The binder covers a mostly helical patch on its target, the putative Se/S carrier protein-like domain-containing protein from Olsenella. The patch mixes hydrophobic side chains with positively charged ones and is bordered by a loop. The binder is a nanobody of 125 residues. All structures and outcomes here are computed, not measured in experiments.

The target sequence, possibly one domain of the protein, is: MAAQMRLVATFVSHFAAMRFRGLCQKAGWEVELMPVPRSLSSSCGTCASYVPGTAEELLPAGAKEDELELVARESKDGFEVVWRHEG

The starting nanobody is: QVQLVESGGGSVQAGGSLRLSCAASGYTDNTLFYGWFRQAPGKEREGVAALSPTDGTTYYADSVKGRFTVSLDNAKNTVYLQMNSLKPEDTALYYCAAELYLPRGSRSGDTISYWGQGTQVTVSA

Predicted structure:
């Protein structure tokens, strides 16, 4: 796996997205909230685009899995879901 | 360890303006965001606006975008909600909230929410 891959997370609510963004910032991870891409489904219209600190990390410390719906890898061909909350 | 006290609520006619204040005290260094929420009678509490104290990034619910502005005065540790062009639908009890990060090790951090008591906003037709 190439290091420093950009990921997208989707959330159950906008405030879950704000919490996640804050946790990424505390970890020193690049993060930005943006509209959910059309190729991904989400309960809310906002997702987080982020770069984990290492290639093996998926979520920042403190993230609550029940607030996330999925994590996808961004590529030139679109999005590949790499984790999904089984709920 | 954080106290939030809202003020500025009241009654106005439709089209009017109000400015809500939320004075934060205590240990606020680990605040992830400040938020404004509201709850009308018989409805679920909904998020209205949020602000990151780290970089000033804001969020607004679609129903208030363009009419409401959230801001922070760092010197006073006070969060404001400027509400313009008020509608009867904006009638609700408005709460200020702060979400804090509580580190407990590299992979075991947590968050906690602090809430104010709420301030009533009533908008007459």

Residues are numbered sequentially along each chain, not by an antibody scheme. Every edit is in the nanobody, and each variant is compared with the parent sequence, meaning the best design up to that point.

What does L51F do in CDR2, where the leucine only grazes the target's M18? The variant ranks about the same, and the parent sequence stays. The phenylalanine makes no lasting contact with the target, so its extra bulk apparently has nothing to cover.

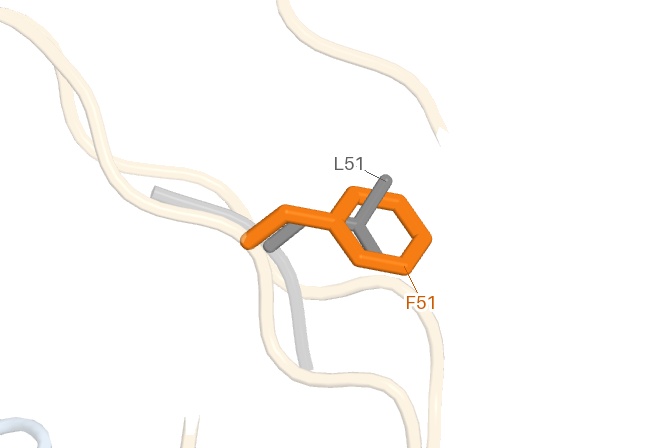
L51F, with no target residue near enough to draw; close-ups show old side chains in gray, new ones in orange and target residues in blue. In every panel, a dashed line is a polar contact in that particular model; only those that persist from model to model count as bonds in the text.

How does F33G/E99Y fare? F33 in CDR1 lies against the target's F15, M18 and R19, while E99 in CDR3 forms a salt bridge with that same arginine. Predicted binding is much weaker, and the variant cannot be placed reliably on the target. Losing both a broad hydrophobic contact and a charge pair is a likely cause, though their shares cannot be separated.

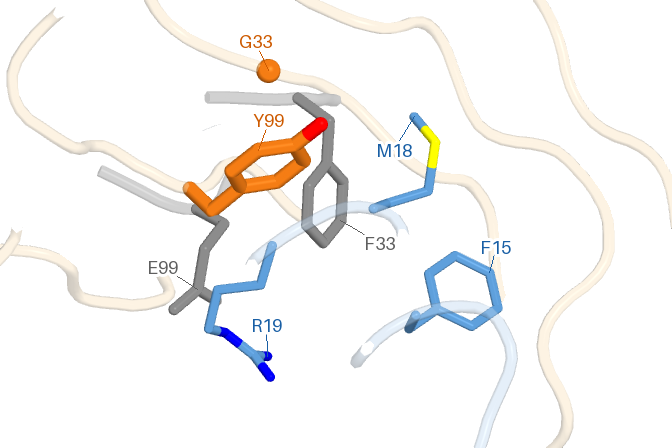
F33G/E99Y laid onto the parent's pose, beside target F15, M18 and R19.

What follows from T54I/Y101R/R107E? T54 in CDR2 brushes the target's Q25. In CDR3, Y101 rests on target L23 and K26, and R107 pairs with target E57. The modelled interface deteriorates, and the pose becomes uncertain. The edits could put like charges together twice, arginine near lysine and glutamate near glutamate, but neither can be blamed individually.

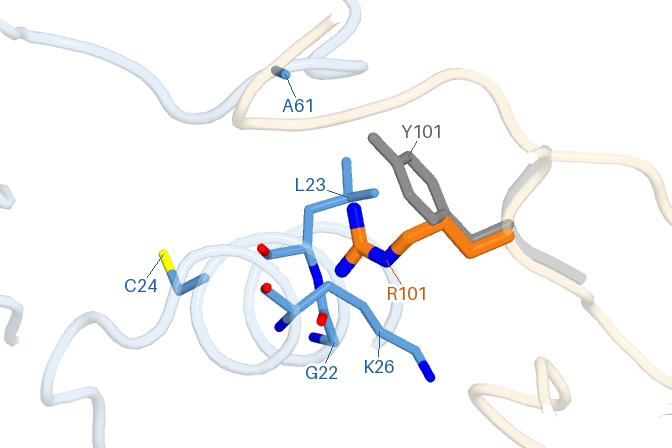
Y101R laid onto the parent's pose, with target residues including G22, L23 and K26.

Both E99 and T111 in CDR3 touch the target's R19, the first through its salt bridge, and T111 also hydrogen-bonds to target K64. What happens with E99L/T111S? The variant ranks far worse and has no dependable pose. Serine retains a hydroxyl whereas leucine cannot pair with a charge, which makes the salt bridge the likelier loss, without proving it.

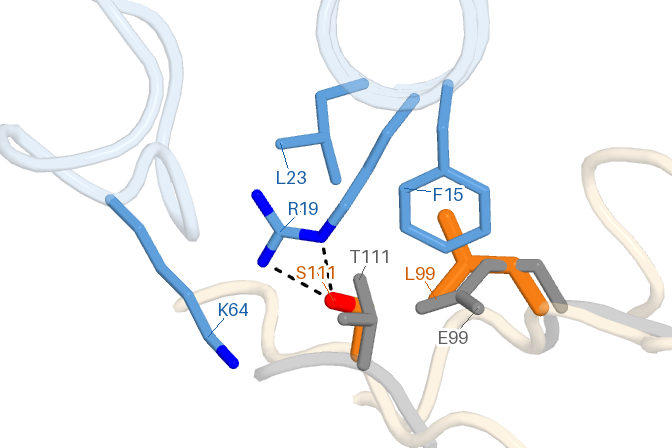
E99L/T111S with target F15, R19, L23 and K64.

What is the effect of L32K/T57S/Y59L? L32 in CDR1 sits against the target's G22, L23 and K26. In CDR2, T57 hydrogen-bonds to target R21, and Y59 leans on target H14 and F15. The combination is predicted to weaken binding, and its placement is unclear. Burying a lysine near another lysine and removing an aromatic ring are both plausible costs.

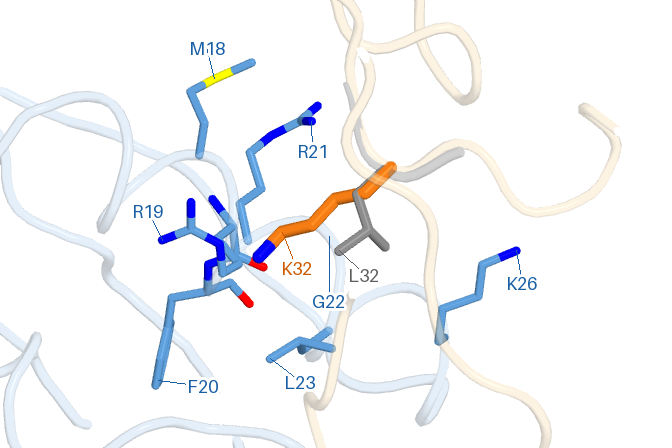
L32K laid onto the parent's pose, with target residues including G22, L23 and K26.

Where does S106N lead, at a CDR3 serine with no regular contact with the target? Predicted binding is essentially unchanged. The asparagine also stays clear of the target, as might be expected when one small polar residue replaces another outside the interface.

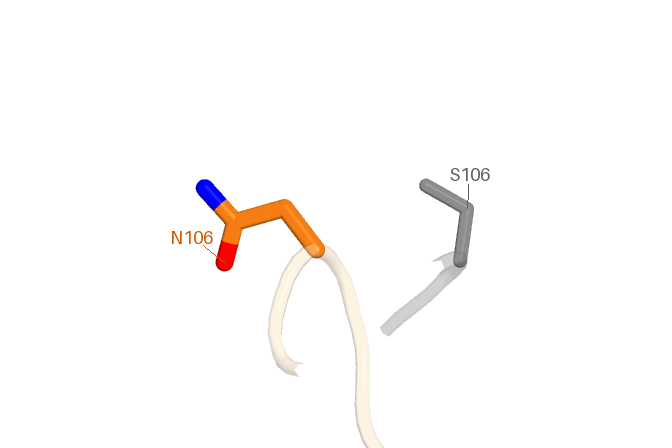
S106N, with the old binder laid onto the new pose and no target residue close enough to draw.

What about Y59F, which removes the hydroxyl from the ring lying against target H14 and F15? It ranks level with the parent sequence, which is still the starting design. Phenylalanine keeps both contacts, suggesting that the ring does the work here. Elsewhere, the binder's D55 loses a hydrogen bond to target Q25 at no evident net cost.

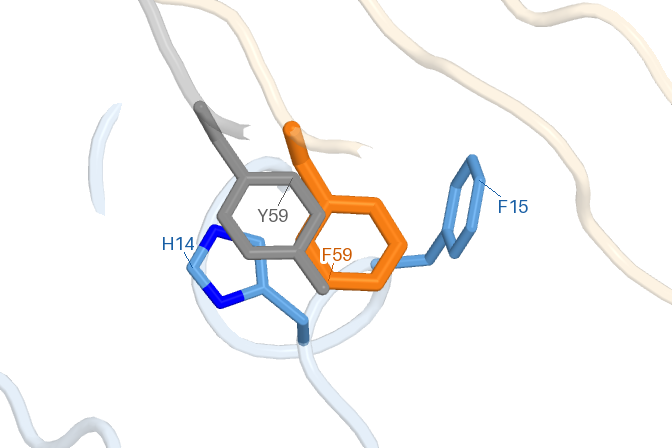
Y59F beside target H14 and F15.

How does the interface respond to F33W/Y59Q? Both old rings touch the target's F15, with F33 also reaching M18 and R19, and Y59 reaching H14. The pair is expected to hurt, and no trustworthy pose emerges. Tryptophan may crowd its site, or glutamine may be a poor substitute for an aromatic surface.

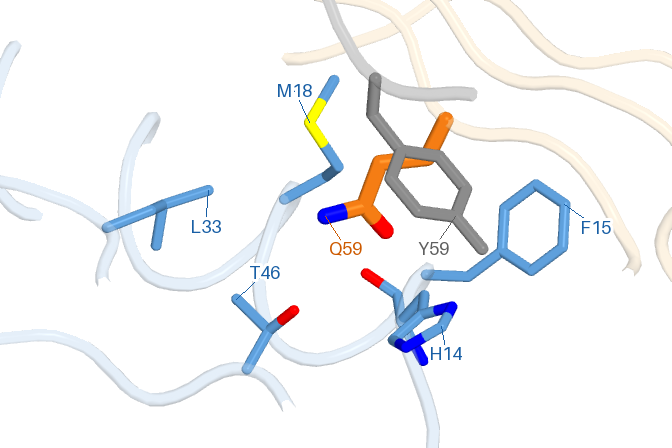
Y59Q with target residues including H14, F15 and M18.

What comes of G109A, at a CDR3 glycine that skims the target's loop residues A61 and G62? The modelled interface improves greatly, and this variant becomes the parent sequence. The new methyl group settles against target A61, and the binder's N30 in CDR1 gains a hydrogen bond to target K26. Alanine probably fills a small gap, and it may also steady CDR3 by restricting the backbone.

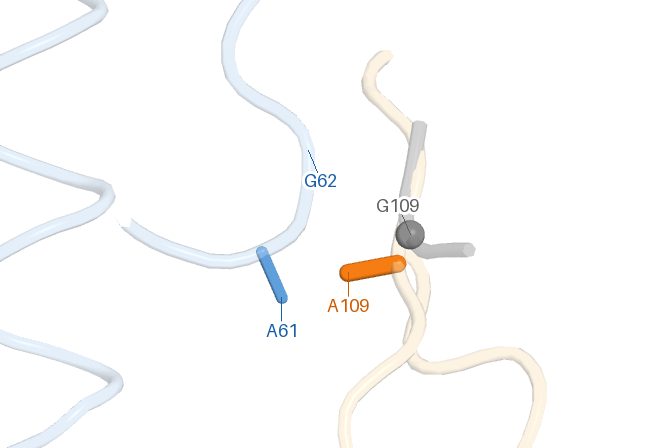
G109A beside target A61 and G62.

What does S52A/T54S/L102V bring? In CDR2, S52 lightly touches target M18 and R21, and T54 lightly touches target Q25, while L102 in CDR3 has no persistent contact. Predicted binding is stronger, and all three edits are carried forward. S54 now hydrogen-bonds to Q25, A52 remains a marginal contact and V102 stays off the target. The new bond is the most visible explanation, but no variant tests T54S alone.

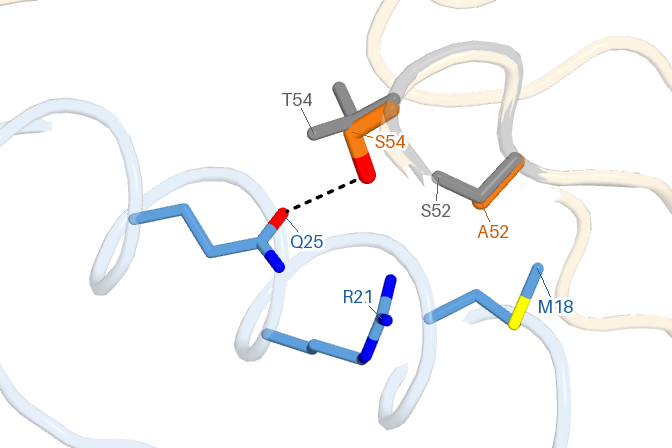
S52A and T54S with target M18, R21 and Q25.

Consider F33D/E99D, which replaces the ring against target F15, M18 and R19 and shortens the acid paired with R19. How does it compare? It ranks far worse, with no well-defined pose. Aspartate at 33 would bring a charge into a largely hydrophobic contact, and aspartate at 99 may fall short of the arginine. Either could contribute.

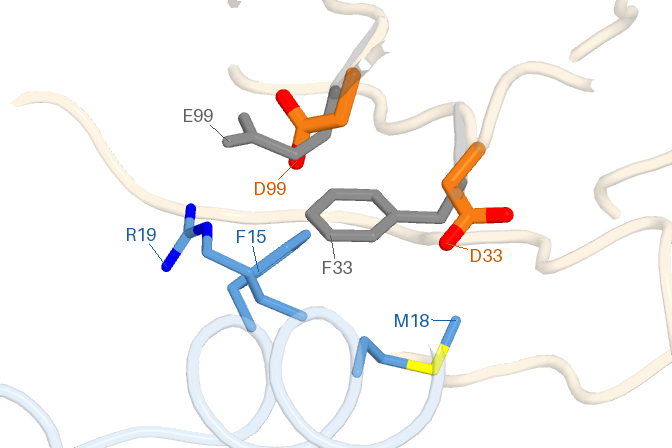
F33D/E99D laid onto the parent's pose, beside target F15, M18 and R19.

What difference does T31I make, at a CDR1 threonine that does not engage the target? The modelled interface neither improves nor deteriorates appreciably, and the edit is not adopted. Isoleucine finds no partner either, so the added hydrophobic surface seems to go unused.

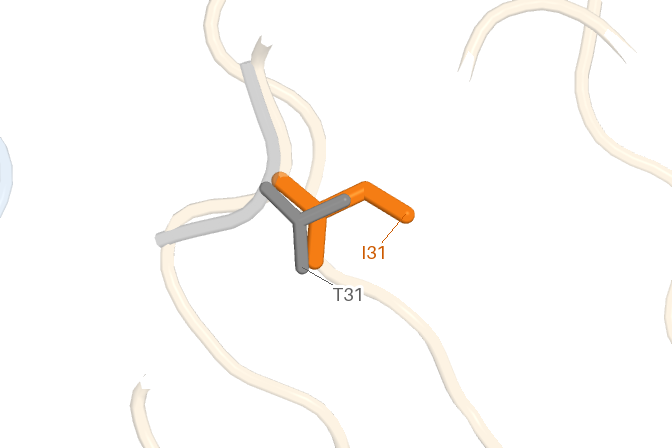
T31I, with no target residue near enough to draw.

What is the result of Y59A/Y101Q/A109V? In this parent sequence Y59 only grazes target H14, Y101 lies on target L23 and K26, and A109 meets target A61. The set is predicted to weaken binding sharply, leaving the pose in doubt. Two aromatic rings disappear at once, and valine may be too bulky for the space that alanine occupies.

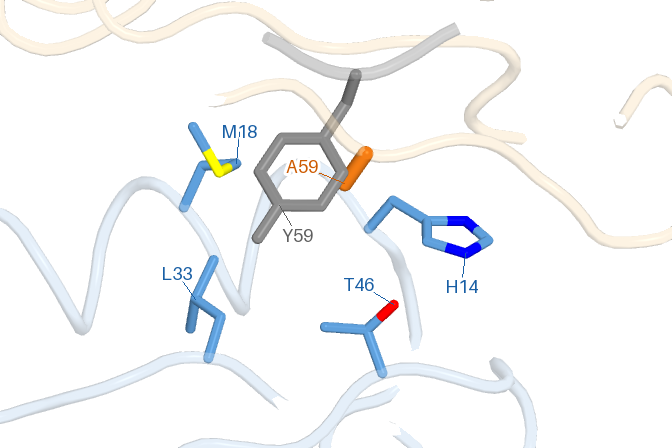
Y59A with target H14, M18, L33 and T46.

And T31I/T57H, which changes the noncontacting T31 along with the threonine hydrogen-bonded to target R21? It ranks better and becomes the parent sequence with both edits. I31 still makes no contact, but H57 spreads across the target's M18, R21 and the strand residue L33. Since T31I alone was neutral in the same parent, the gain most likely comes from histidine, whose flat ring seems to be worth more than the hydrogen bond it replaces.

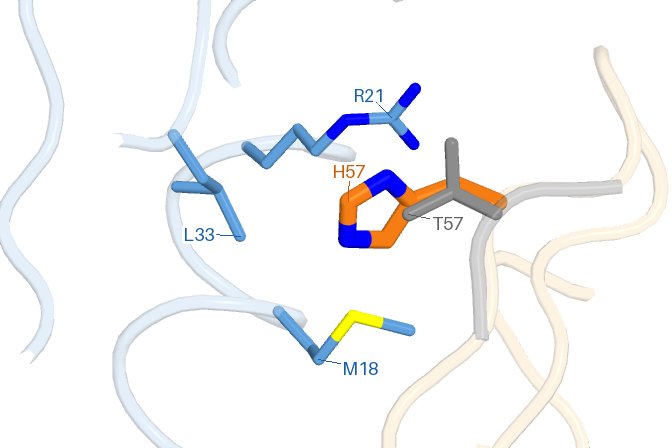
T57H with target M18, R21 and L33.

How does H57T/R107Y/A109G turn out? H57 covers target M18, R21 and L33, R107 now just brushes target A61, and A109 sits against that alanine. The modelled interface deteriorates severely. T57 regains its hydrogen bond and stays against R21 but gives up M18 and L33, G109 merely skims the target loop, and Y107 makes no stable contact. The binder's T111 also loses touch with target L23. Undoing two earlier gains probably explains much of the drop, leaving the effect of R107Y unknown.

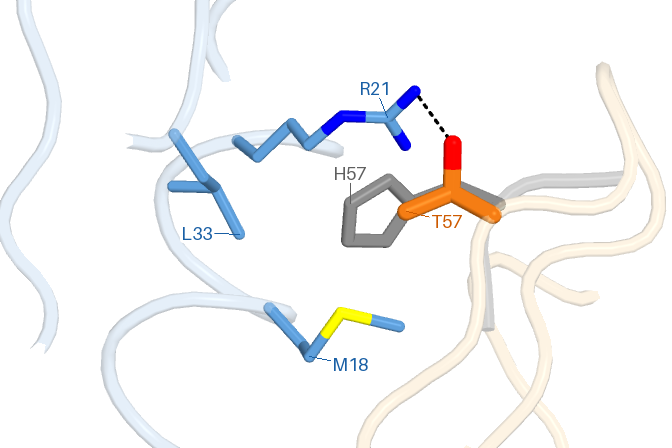
H57T with target M18, R21 and L33.

What happens under A52L/H57S/T111G? A52 is at the fringe of target M18 and R21, and H57 lies over both of these and L33. T111 touches target R19 and L23 and hydrogen-bonds to K64. Predicted binding is far weaker, and the nanobody shifts on the target. L52 presses against M18 and S57 hydrogen-bonds to R21, while G111 hardly reaches K64.

The binder's D55 gains a hydrogen bond to target Q25 and its Y59 meets M18. In CDR1, however, N30 and L32 lose target K26, and F33 loses M18. Leucine may push the binder out of position as the two smaller residues remove support, and the new contacts apparently do not compensate.

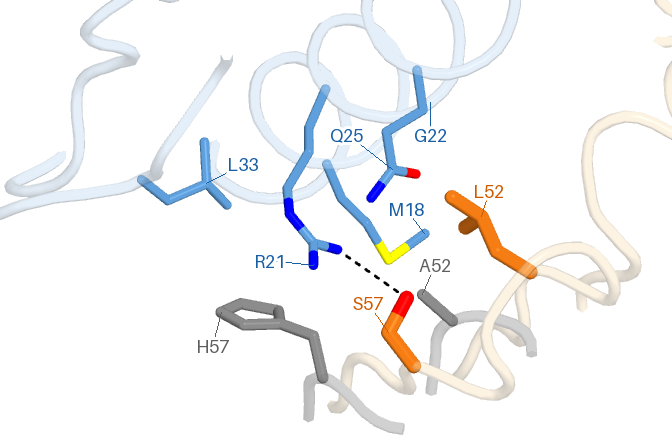
A52L and H57S with target residues including M18, R21 and Q25.

What does Y101E do, putting an acid in place of the ring against target L23 and K26? It is expected to hurt a great deal. Glutamate still touches L23 but loses K26, forming no salt bridge despite the opposite charge. The site seems to favor a broad ring against the leucine and the hydrocarbon part of the lysine. That also fits the arginine and glutamine tried here, although those came with other edits.

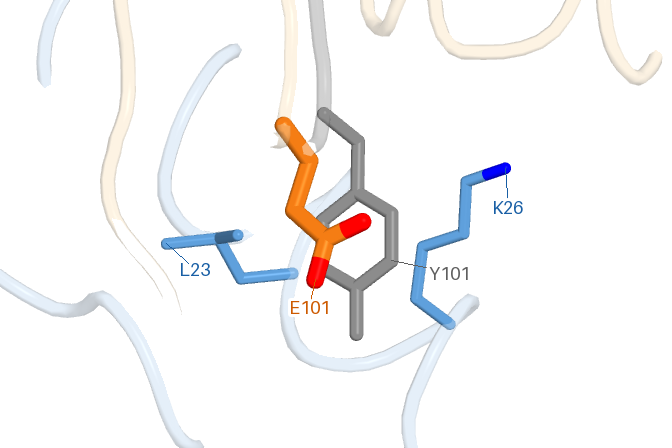
Y101E beside target L23 and K26.

How does F33M/E99A perform, changing the ring against target F15, M18 and R19 together with the glutamate paired with R19? It ranks far worse. Methionine keeps all three contacts, but alanine scarcely reaches R19 and the salt bridge is gone. This points toward the lost charge pair, though methionine may also fit less snugly than phenylalanine.

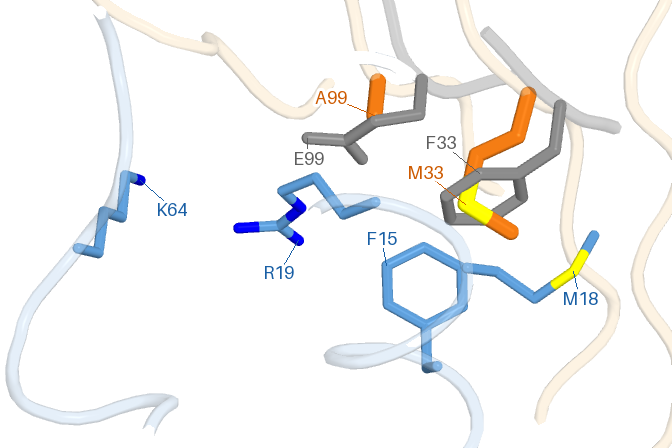
F33M/E99A with target F15, M18, R19 and K64.

The best design overall carries T31I/S52A/T54S/T57H/L102V/G109A. It ranks far better than the starting nanobody, and its interface is predicted with confidence.

Its sequence is: QVQLVESGGGSVQAGGSLRLSCAASGYTDNILFYGWFRQAPGKEREGVAALAPSDGHTYYADSVKGRFTVSLDNAKNTVYLQMNSLKPEDTALYYCAAELYVPRGSRSADTISYWGQGTQVTVSA

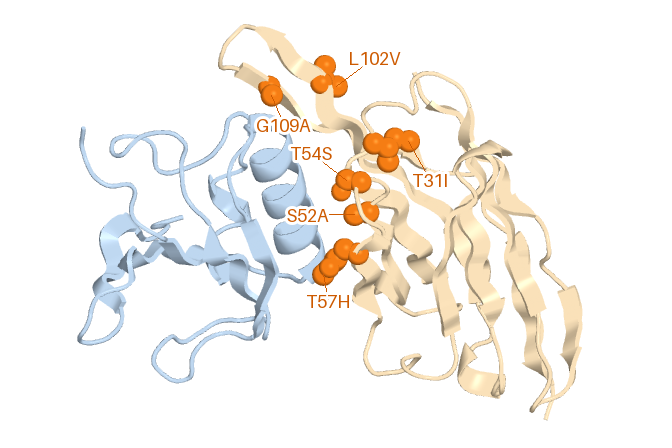
The final complex, with the target in pale blue, the binder in pale orange and side chains that differ from the start as orange spheres.

For this target, the predictions favor hydrophobic cover along the helix, with polar partners placed beside it. The binder's F33, F37, A50 and Y59 surround target F15, and position 59 accepts either tyrosine or phenylalanine. The binder's L32 and Y101 cover target L23 and K26, with a ring preferred at 101. Binder E99 and D55 form salt bridges with target R19 and R21, respectively. Every variant that replaces E99 ranks far worse, although each includes another edit, and F33 is likewise never changed alone.

Around that core, the predictions favor alanine at binder position 109 against target A61, and histidine at 57 across target M18, R21 and L33. The binder's N30, S54 and T111 supply hydrogen bonds to target K26, Q25 and K64, respectively, though their separate worth is untested. The results argue against stripping rings from the contact surface, giving up the glutamate at 99, or adding an acid simply because a target lysine is nearby. The single edits tried at binder positions 31, 51 and 106, which have little or no contact with the target, offer no predicted gain.